User: I have a nanobody designed against an archaeal DUF5611 domain-containing protein.

Target: MDYDIKKGHFENVDGDGLKNIVNEAFGNAKNEGDLIVASFGALEKLETKVQSKSVLFVSTKMRTDVSPEVGAETIKRYNQFLEKATGMNSKERGKRMQKKAKDGKL

Starting binder: QWQLVESGGGLVQAGGSLRLSCTASGFTFSFEVMGWYRQTAGNEREWVAFINVDGLTIYADSVKGRFTISRDNAKNTVYLQMNSLKPEDTAVYYCAAMDNDDITRIHWGQGTPVTVSS

Predicted complex (target, then binder):
């Protein structure tokens, strides 16, 4: 999935920035080619890269053999990762996706 | 005044489909994590699925591949599409929203009964 990076926030993910953000959220960020890769809880694999100055690529593989508590913590950490990487909290991202849906751009 | 209101429950034949809805009304904020649980008489509530505001989904093993959770942020609504229903899916289905500050606190809906006949 591609996420927008808020104008003025590209420097948060430039250079080692994205890897540091992923590591803060999930604790095991690694380089695999041009991707940053991590795992945590219900995230069997997260893969992410800066696609452009305004676009973040994120791919996820989810496992099903976790408790609901682990699942919820995983989702909360995923939200934290996206907030720092995109410069938008979950409320701002939700509004942006809502606007795209109304405009037919999703 | 806030509430989670489920709808869409009912009676369906095995192999059939049903779509549940849950609308969060009266809240001044969006829940980051919402989902579904289900309960049969005399048992604890069983987790079914979670979804976040960005559409990341997690399913219990028993429903993966048959159930799909989705979210319409414009309507503040979460859906559970249930396909290939089995008699074992018979339960009261509860909408759940995890407290944004304390994930051990769950806000519950009133429940919507689903019966799958053989």
């Amino acid at each position: 999935m591609d996420y927008d990076i808020k104008k003025g926030h590209f420097e948060n993910v430039d250079g080692d920035g994205l890897k540091n953000i992923v590591n803060e959220a999930f604790g095991n960020a690694k380089n695999e080619g041009d991707l940053i890769v991590a795992s945590f809880g219900a995230l069997e694999k997260l893969e992410t890269k800066v696609q452009s100055k305004s676009v973040l690529f994120v791919s996820t593989k989810m496992r099903t053999d976790v408790s609901p508590e682990v699942g919820a913590e995983t989702i909360k950490r995923y939200n934290q990762f996206l907030e720092k990487a995109t410069g938008m909290n979950s409320k701002e991202r939700g509004k942006r996706m809502q606007k795209k849906a109304k405009d037919g751009k999703l | 005044q806030w509430q989670l209101v489920e709808s869409g429950g009912g009676l369906v034949q095995a192999g059939g489909s049903l779509r549940l809805s849950c609308t969060a009304s009266g809240f001044t904020f969006s829940f980051e994590v919402m989902g579904w649980y289900r309960q049969t008489a005399g048992n604890e509530r069983e987790w079914v699925a979670f979804i976040n505001v960005d559409g990341l989904t997690i399913y219990a093993d028993s429903v993966k591949g048959r159930f799909t959770i989705s979210r319409d942020n414009a309507k503040n609504t979460v859906y559970l599409q249930m396909n290939s229903l089995k008699p074992e899916d018979t339960a009261v289905y509860y909408c759940a929203a995890m407290d944004n500050d304390d994930i051990t606190r769950i806000h519950w809906g009133q429940g919507t009964p689903v019966t799958v006949s053989s």

How does it sit?

Advisor: All structures and binding effects here are computed, not measured. Numbering runs sequentially along each chain, without an antibody scheme.

The binder's Val33 in CDR1, Phe50 and Ile58 in CDR2, Met98 in CDR3 and framework Trp47 cover a helical target surface formed by Pro68, Gly71, Ala72 and Ile75. Binder Leu56 lies against target Thr60, Met62 and Tyr78. Binder Glu32 and Asp61 hydrogen-bond to target Asn79 and Thr64, respectively, and binder Asp54 forms a salt bridge with target Arg93.

User: Explain what p.Asp101Thr + p.Ile103Val does to the nanobody's binding.

Advisor: It impairs predicted binding, so the start remains the running best. In CDR3, neither Asp101 nor Thr101 holds a steady contact. Binder Ile103 grazes target Ala72 and Lys76, while the shorter valine reaches only Lys76. Such faint contacts do not clearly explain the loss.

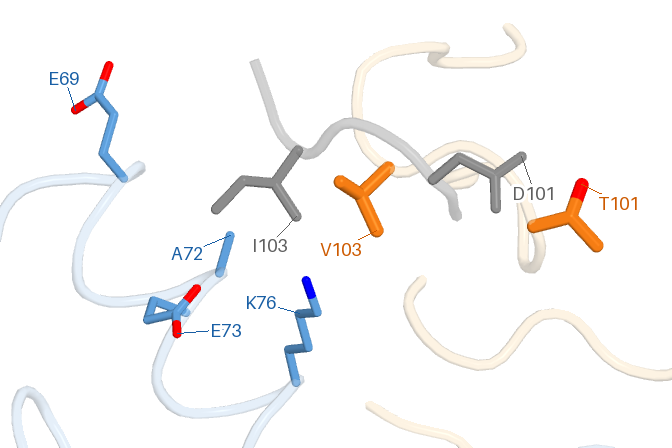
Edits p.Asp101Thr + p.Ile103Val, with old side chains gray, new ones orange and target Glu69, Ala72, Glu73 and Lys76 blue. Here and below, any dashes link polar atoms that lie close in one sampled model; the text counts only contacts that most of the models share.

User: Does p.Val53Ala + p.Tyr59Phe bind less or more avidly than the running best?

Advisor: Less avidly, by prediction. In CDR2, Val53 rests on target Gly94, and Tyr59 brushes target Thr64. The edits remove two methyl groups and a hydroxyl, but the mutant cannot be placed reliably, leaving the cause open.

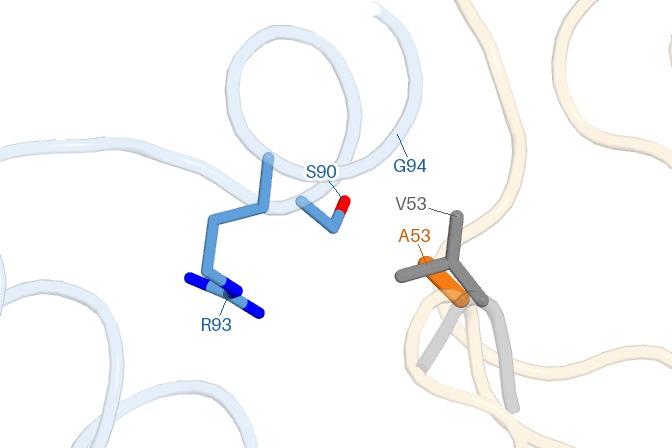
Edit p.Val53Ala beside target Ser90, Arg93 and Gly94.

User: Is p.Glu32Asp + p.Val33Ile going to bind worse?

Advisor: No, it is predicted to bind far better and becomes the running best. Binder Asp32 keeps the hydrogen bond to target Asn79 with a shorter, less flexible side chain. Binder Ile33 retains valine's contact with target Ile75 and also reaches Ala72. Fuller hydrophobic packing and a more restrained polar contact may both help, though their shares cannot be separated.

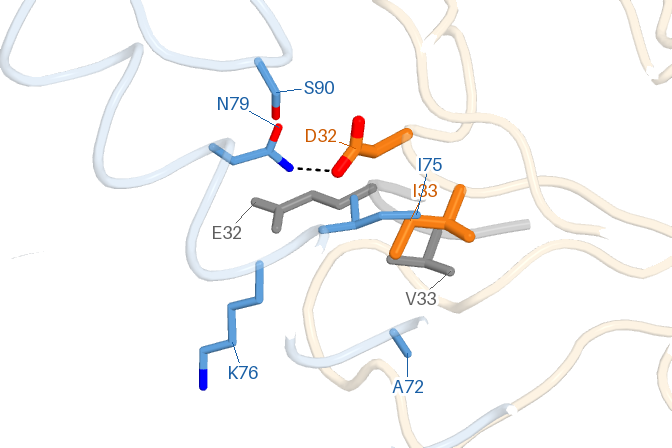
Edits p.Glu32Asp + p.Val33Ile with target Ala72, Ile75, Lys76, Asn79 and Ser90.

User: Sort p.Asp32Gln + p.Ile33Leu into stronger binder, weaker binder or no change.

Advisor: Weaker binder, as modelled. Binder Gln32 loses the bond to target Asn79, and Leu33 touches target Ile75 but no longer Ala72, suggesting that length and branching matter here. New contacts from binder Ser30 to target Gly94 and Gln98 apparently do not compensate.

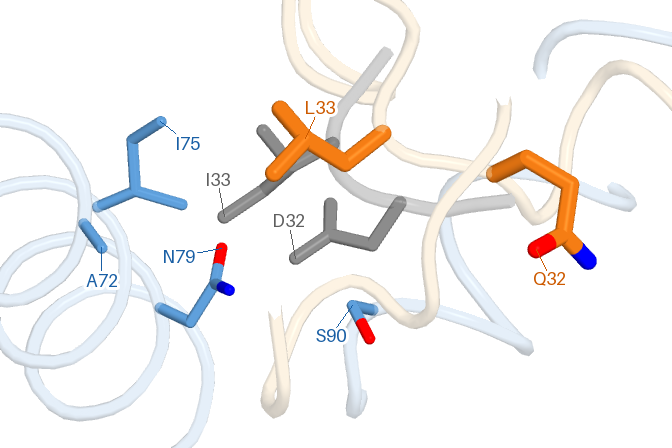
Edits p.Asp32Gln + p.Ile33Leu with target Ala72, Ile75, Asn79 and Ser90.

User: What does p.Asp32Pro + p.Ile58Val do to binding?

Advisor: It greatly enhances predicted binding, and both edits carry forward. Binder Pro32 trades the hydrogen bond to target Asn79 for packing against Ser90. The smaller Val58 keeps target Ala42 and Ile75 but gives up Met62 and Gly71. Meanwhile, binder Trp47, Phe50 and Val53 gain contacts with target Val66, Ile75 and Met97, respectively, although binder Asn73 loses a backbone bond to target Gln98. The benefit may come from the whole interface settling differently.

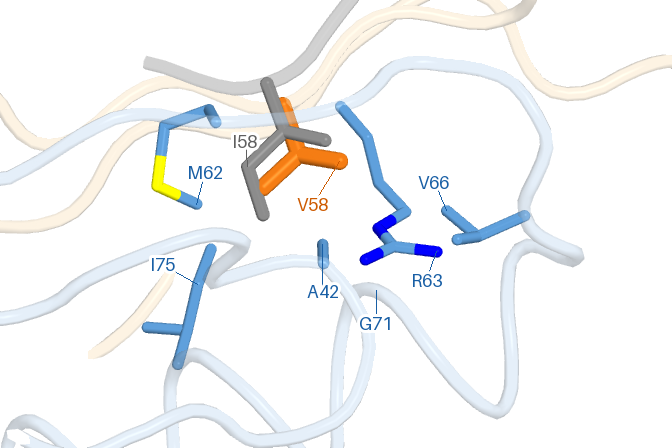
Edit p.Ile58Val among target Ala42, Met62, Val66, Gly71 and Ile75.

User: Does p.Pro32Leu + p.Phe50Ile + p.Ile103Arg bind less or more avidly?

Advisor: Much less avidly, the prediction says, with no dependable pose. In the running best, Pro32 meets target Ser90, Phe50 spans target Pro68, Gly71, Ala72 and Ile75, and Ile103 meets target Glu69 and Ala72. Glycine and alanine leave room on a helix for a broad aromatic ring, which isoleucine may replace poorly. Any of the three edits could be responsible, however.

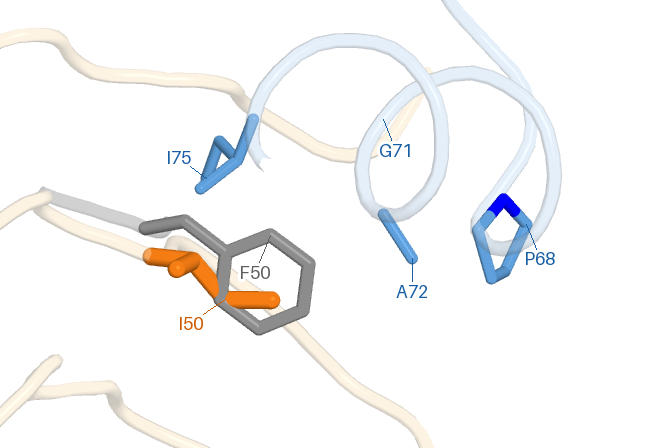
Edit p.Phe50Ile facing target Pro68, Gly71, Ala72 and Ile75.

User: Will p.Ser30Asp + p.Pro32Asp + p.Asp99Thr bind worse?

Advisor: No, better by prediction, making it the running best. Binder Ser30 only skims target Lys91, whereas Asp30 forms a salt bridge with it. Binder Asp32 replaces proline's packing with hydrogen bonds to target Ser90 and, through its own backbone, target Asn79. Proline has no backbone NH to donate. Binder position 99 makes no steady contact either way, but the backbones of binder Asn100 and Asn73 gain bonds to target Lys76 and Gln98, respectively. This richer polar network plausibly explains the gain.

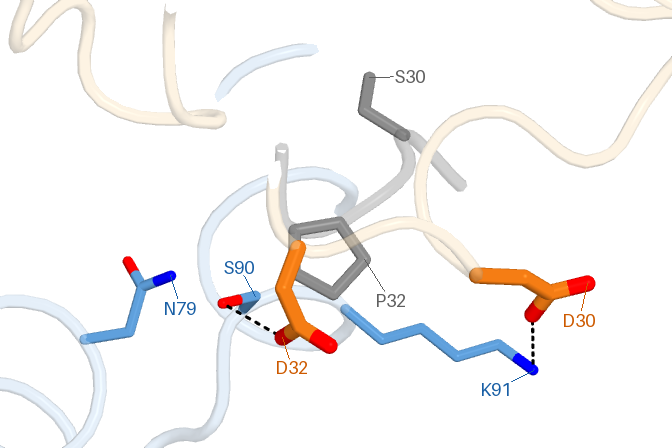
Edits p.Ser30Asp + p.Pro32Asp with target Asn79, Ser90 and Lys91.

User: Which bin fits p.Asp30Gln + p.Phe50Tyr + p.Asp54Val: stronger, weaker or unchanged?

Advisor: Far weaker in the computation, which finds no reliable pose. The edits remove the charges that pair with target Lys91 and Arg93 and add a hydroxyl to the ring facing the nonpolar patch around target Gly71. Each could be costly.

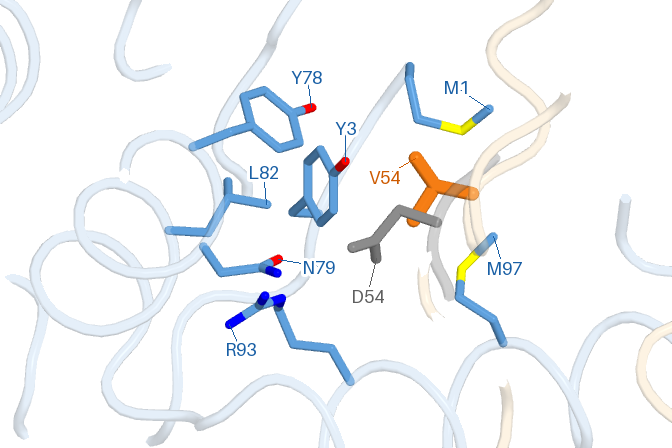
Edit p.Asp54Val near target Tyr3, Tyr78, Leu82, Arg93 and Met97.

User: Explain the effect of p.Leu56Arg + p.Asn100Met.

Advisor: It severely impairs predicted binding, and the mutant's placement is uncertain. Binder Leu56 nestles against target Thr60, Met62 and Tyr78, where a long, charged arginine may fit badly. Binder Asn100 hydrogen-bonds to target Asn79 and the backbone of Lys76, a role methionine's side chain is unlikely to fill.

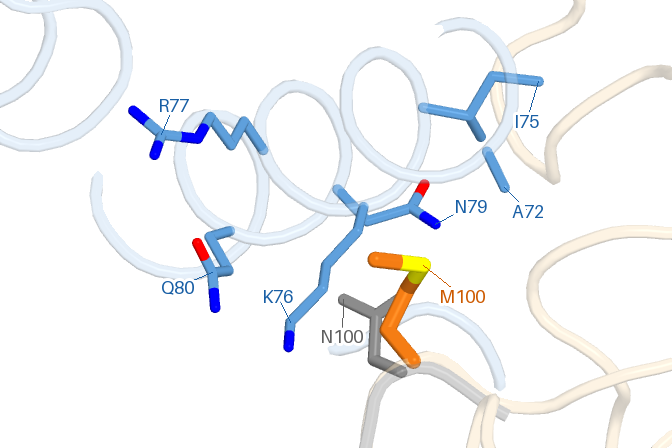
Edit p.Asn100Met laid onto the earlier design's pose, with target Ile75, Lys76, Asn79 and Gln80.

User: Is p.Phe50Val + p.Asn100Asp a less or more avid binder?

Advisor: Far less avid, as modelled. Where binder Phe50 covers four target residues, valine merely grazes target Ile75. Binder Asp100 still bonds to target Asn79 but loses Lys76, perhaps because its side chain cannot donate to a backbone carbonyl. Binder Asn52 and the Asp32 backbone also lose their bonds to target Asn79, and some new packing elsewhere seems insufficient to compensate.

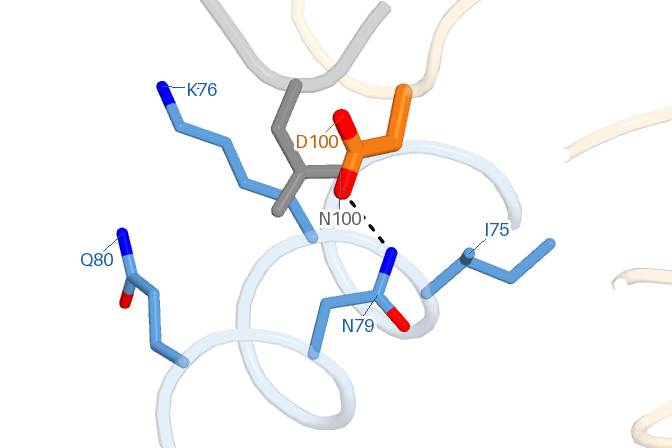
Edit p.Asn100Asp with target Ile75, Lys76, Asn79 and Gln80.

User: Is p.Asp32Phe + p.Phe50Ile going to bind worse?

Advisor: Yes, far worse by prediction, with no trustworthy pose. A phenylalanine side chain cannot reproduce binder Asp32's hydrogen bond to target Ser90, and Ile50 again removes the ring lying over the target helix. Either loss could account for the result.

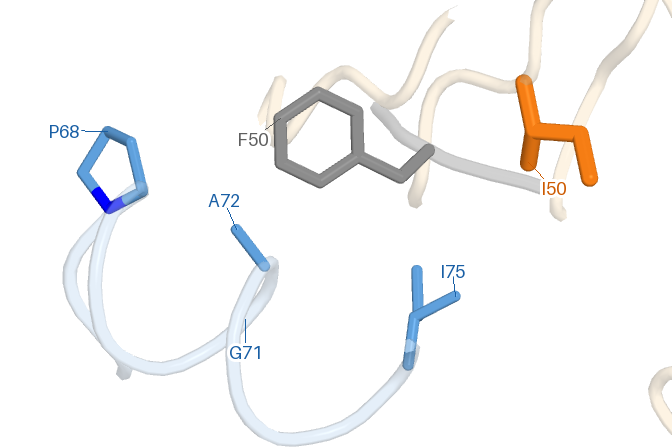
Edit p.Phe50Ile beside target Pro68, Gly71, Ala72 and Ile75.

User: Sort p.Asn100Gly + p.Ile103Leu: stronger, weaker or no change?

Advisor: Much weaker, as computed. Binder Gly100 loses asparagine's contacts with target Lys76 and Asn79. Binder position 103 shifts from target Ala72, Glu73 and Lys76 to Pro68, Glu69 and Ala72. Binder Asp101 gains packing but approaches the like-charged target Glu73, and the binder's Asp32 backbone loses its bond. This suggests that CDR3 slips without its polar anchor.

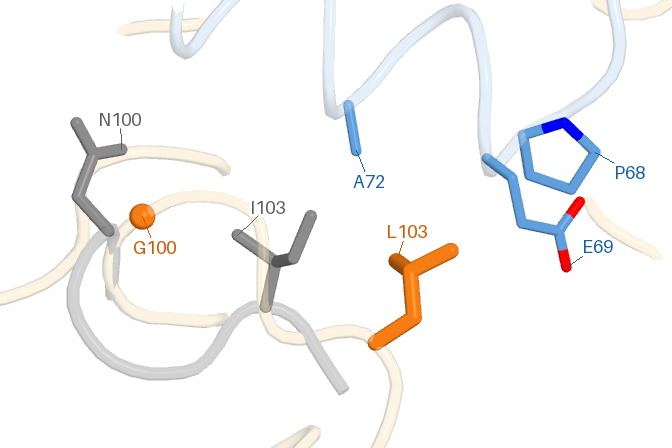
Edits p.Asn100Gly + p.Ile103Leu, the old binder laid onto the new pose, with target Pro68, Glu69 and Ala72.

User: What does p.Asp32Thr + p.Tyr59Ile do?

Advisor: It sharply impairs predicted binding. Binder Thr32 leans on target Ser90 but makes neither of aspartate's hydrogen bonds, while Ile59, like tyrosine, only brushes target Thor-adjacent surface at Thr64. Binder Ile33 also loses target Ala72, and Phe50 loses target Gly71 and Ile75. The broken polar network is a plausible cause, though neither edit is tested alone.

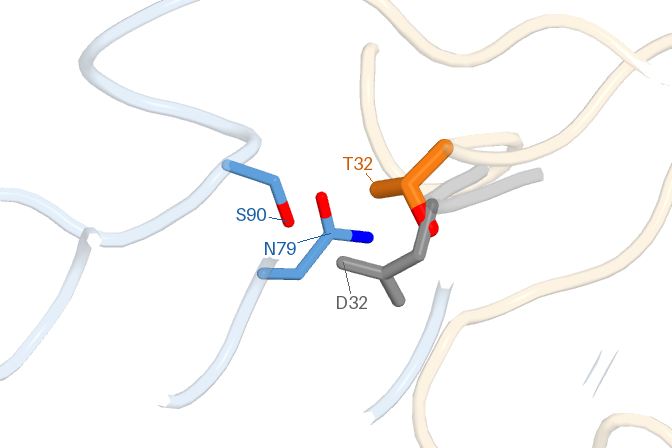
Edit p.Asp32Thr with target Asn79 and Ser90.

User: Does p.Asp32Gln + p.Asp54Leu bind less or more avidly than the running best?

Advisor: Far less avidly, by prediction, and no convincing pose emerges. Glutamine may be too long to reproduce binder Asp32's fit at target Asn79 and Ser90. Binder Asp54 lies against target Tyr3 and pairs with Arg93, whose charge leucine cannot complement.

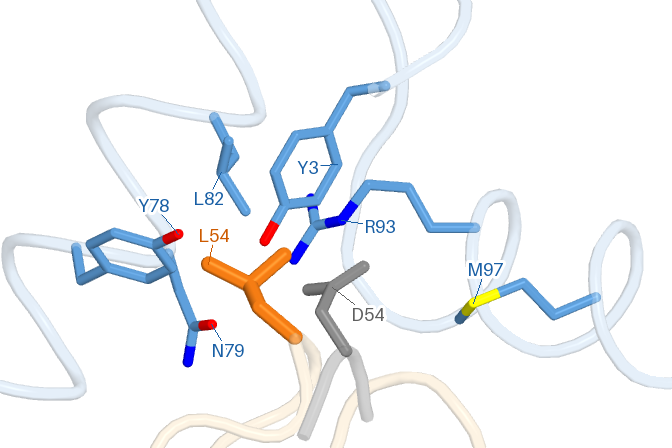
Edit p.Asp54Leu laid onto the earlier design's pose, with target Tyr3, Tyr78, Leu82, Arg93 and Met97.

User: Will p.Phe29Tyr + p.Ile51Met + p.Thr57Ser bind worse?

Advisor: No, it is expected to bind about equally, so the running best stays. Binder Phe29 lies along target Lys91, Gly94, Lys95 and Gln98, whereas Tyr29 has no steady contact. Binder positions 51 and 57 still just skim target Ile75 and Met62, respectively. Binder Phe50 again loses target Gly71 and Ile75, so that loss need not be damaging. The contacts do not explain this tolerance.

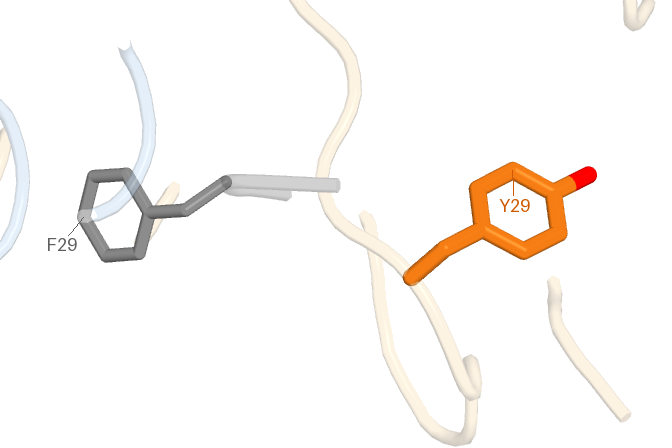
Edit p.Phe29Tyr, the old binder laid onto the new pose, with no target residue close enough to draw.

User: Where does p.Phe29Tyr + p.Asp54Asn fall: stronger, weaker or no change?

Advisor: Essentially no change in predicted binding, and neither edit is kept. Binder Tyr29 again gives up phenylalanine's packing. Binder Asn54 replaces the salt bridge to target Arg93 with a hydrogen bond, stays against target Tyr3 and adds Met97. A small polar partner may therefore suffice here, even without a charge.

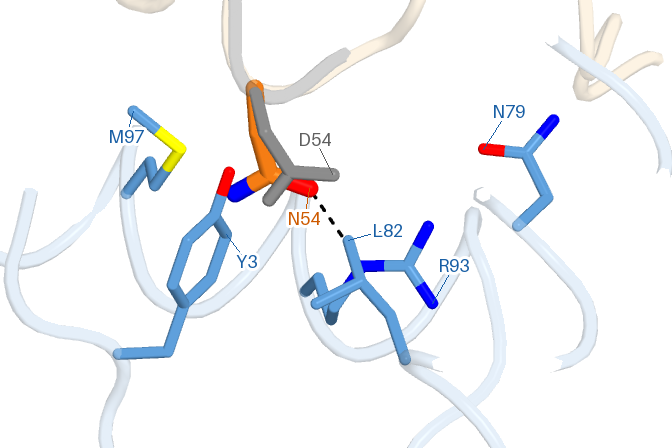
Edit p.Asp54Asn with target Tyr3, Asn79, Leu82, Arg93 and Met97.

User: Explain what p.Asn100Ala + p.Ile103Leu does to binding.

Advisor: It impairs predicted binding. Binder Ala100 rests against target Ile75 and Lys76 but lacks asparagine's hydrogen bonds. Binder Leu103 keeps target Ala72 while exchanging Glu73 and Lys76 for Glu69. Binder Asp32 loses target Ser90 and bonds to Asn79 by its side chain instead of its backbone. The drop is smaller than with Gly100 and the same Leu103, perhaps because alanine preserves some packing.

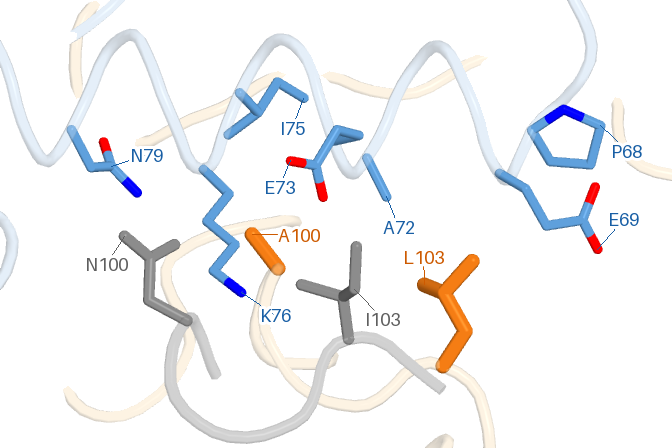
Edits p.Asn100Ala + p.Ile103Leu with target Glu69, Ala72, Glu73, Ile75, Lys76 and Asn79.

User: Which design is best overall, and what does this target want?

Advisor: The best carries p.Ser30Asp + p.Glu32Asp + p.Val33Ile + p.Ile58Val + p.Asp99Thr. It is predicted to bind far better than the start, with a confidently modelled interface.

Its sequence: QWQLVESGGGLVQAGGSLRLSCTASGFTFDFDIMGWYRQTAGNEREWVAFINVDGLTVYADSVKGRFTISRDNAKNTVYLQMNSLKPEDTAVYYCAAMTNDDITRIHWGQGTPVTVSS

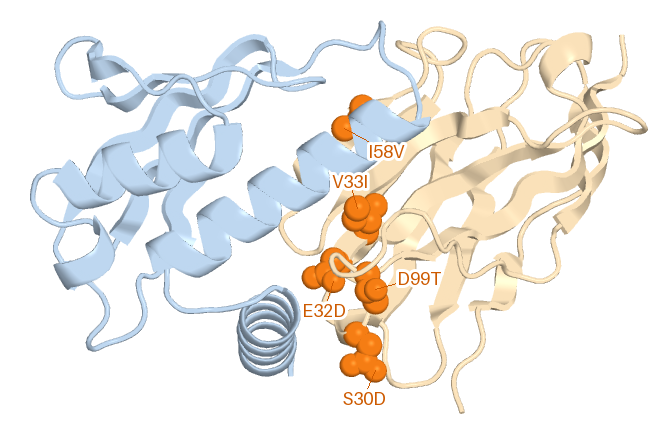
The whole final complex, target pale blue and binder pale orange, with side chains that differ from the start as orange spheres.

The predictions favor hydrophobic cover over target Pro68, Gly71, Ala72 and Ile75, supplied by the binder's aromatic Trp47 and Phe50 and branched Ile33, Val58 and Ile103. Nearby, binder Leu56 covers target Met62 and Tyr78.

Around that core, they favor short polar side chains: binder Asp30 for target Lys91, Asp32 for target Asn79 and Ser90, Asp54 or Asn54 for target Arg93, and Asn100 for target Lys76 and Asn79. Proline also appears workable at binder position 32, and binder positions 29, 51 and 57 tolerate the conservative edits tried.

They disfavor replacing binder Phe50 or Asn100, making position 54 hydrophobic, placing arginine at 56, or putting glutamine, threonine or a bulky hydrophobe at 32. Because every mutant combines edits, these preferences for single positions remain inferences.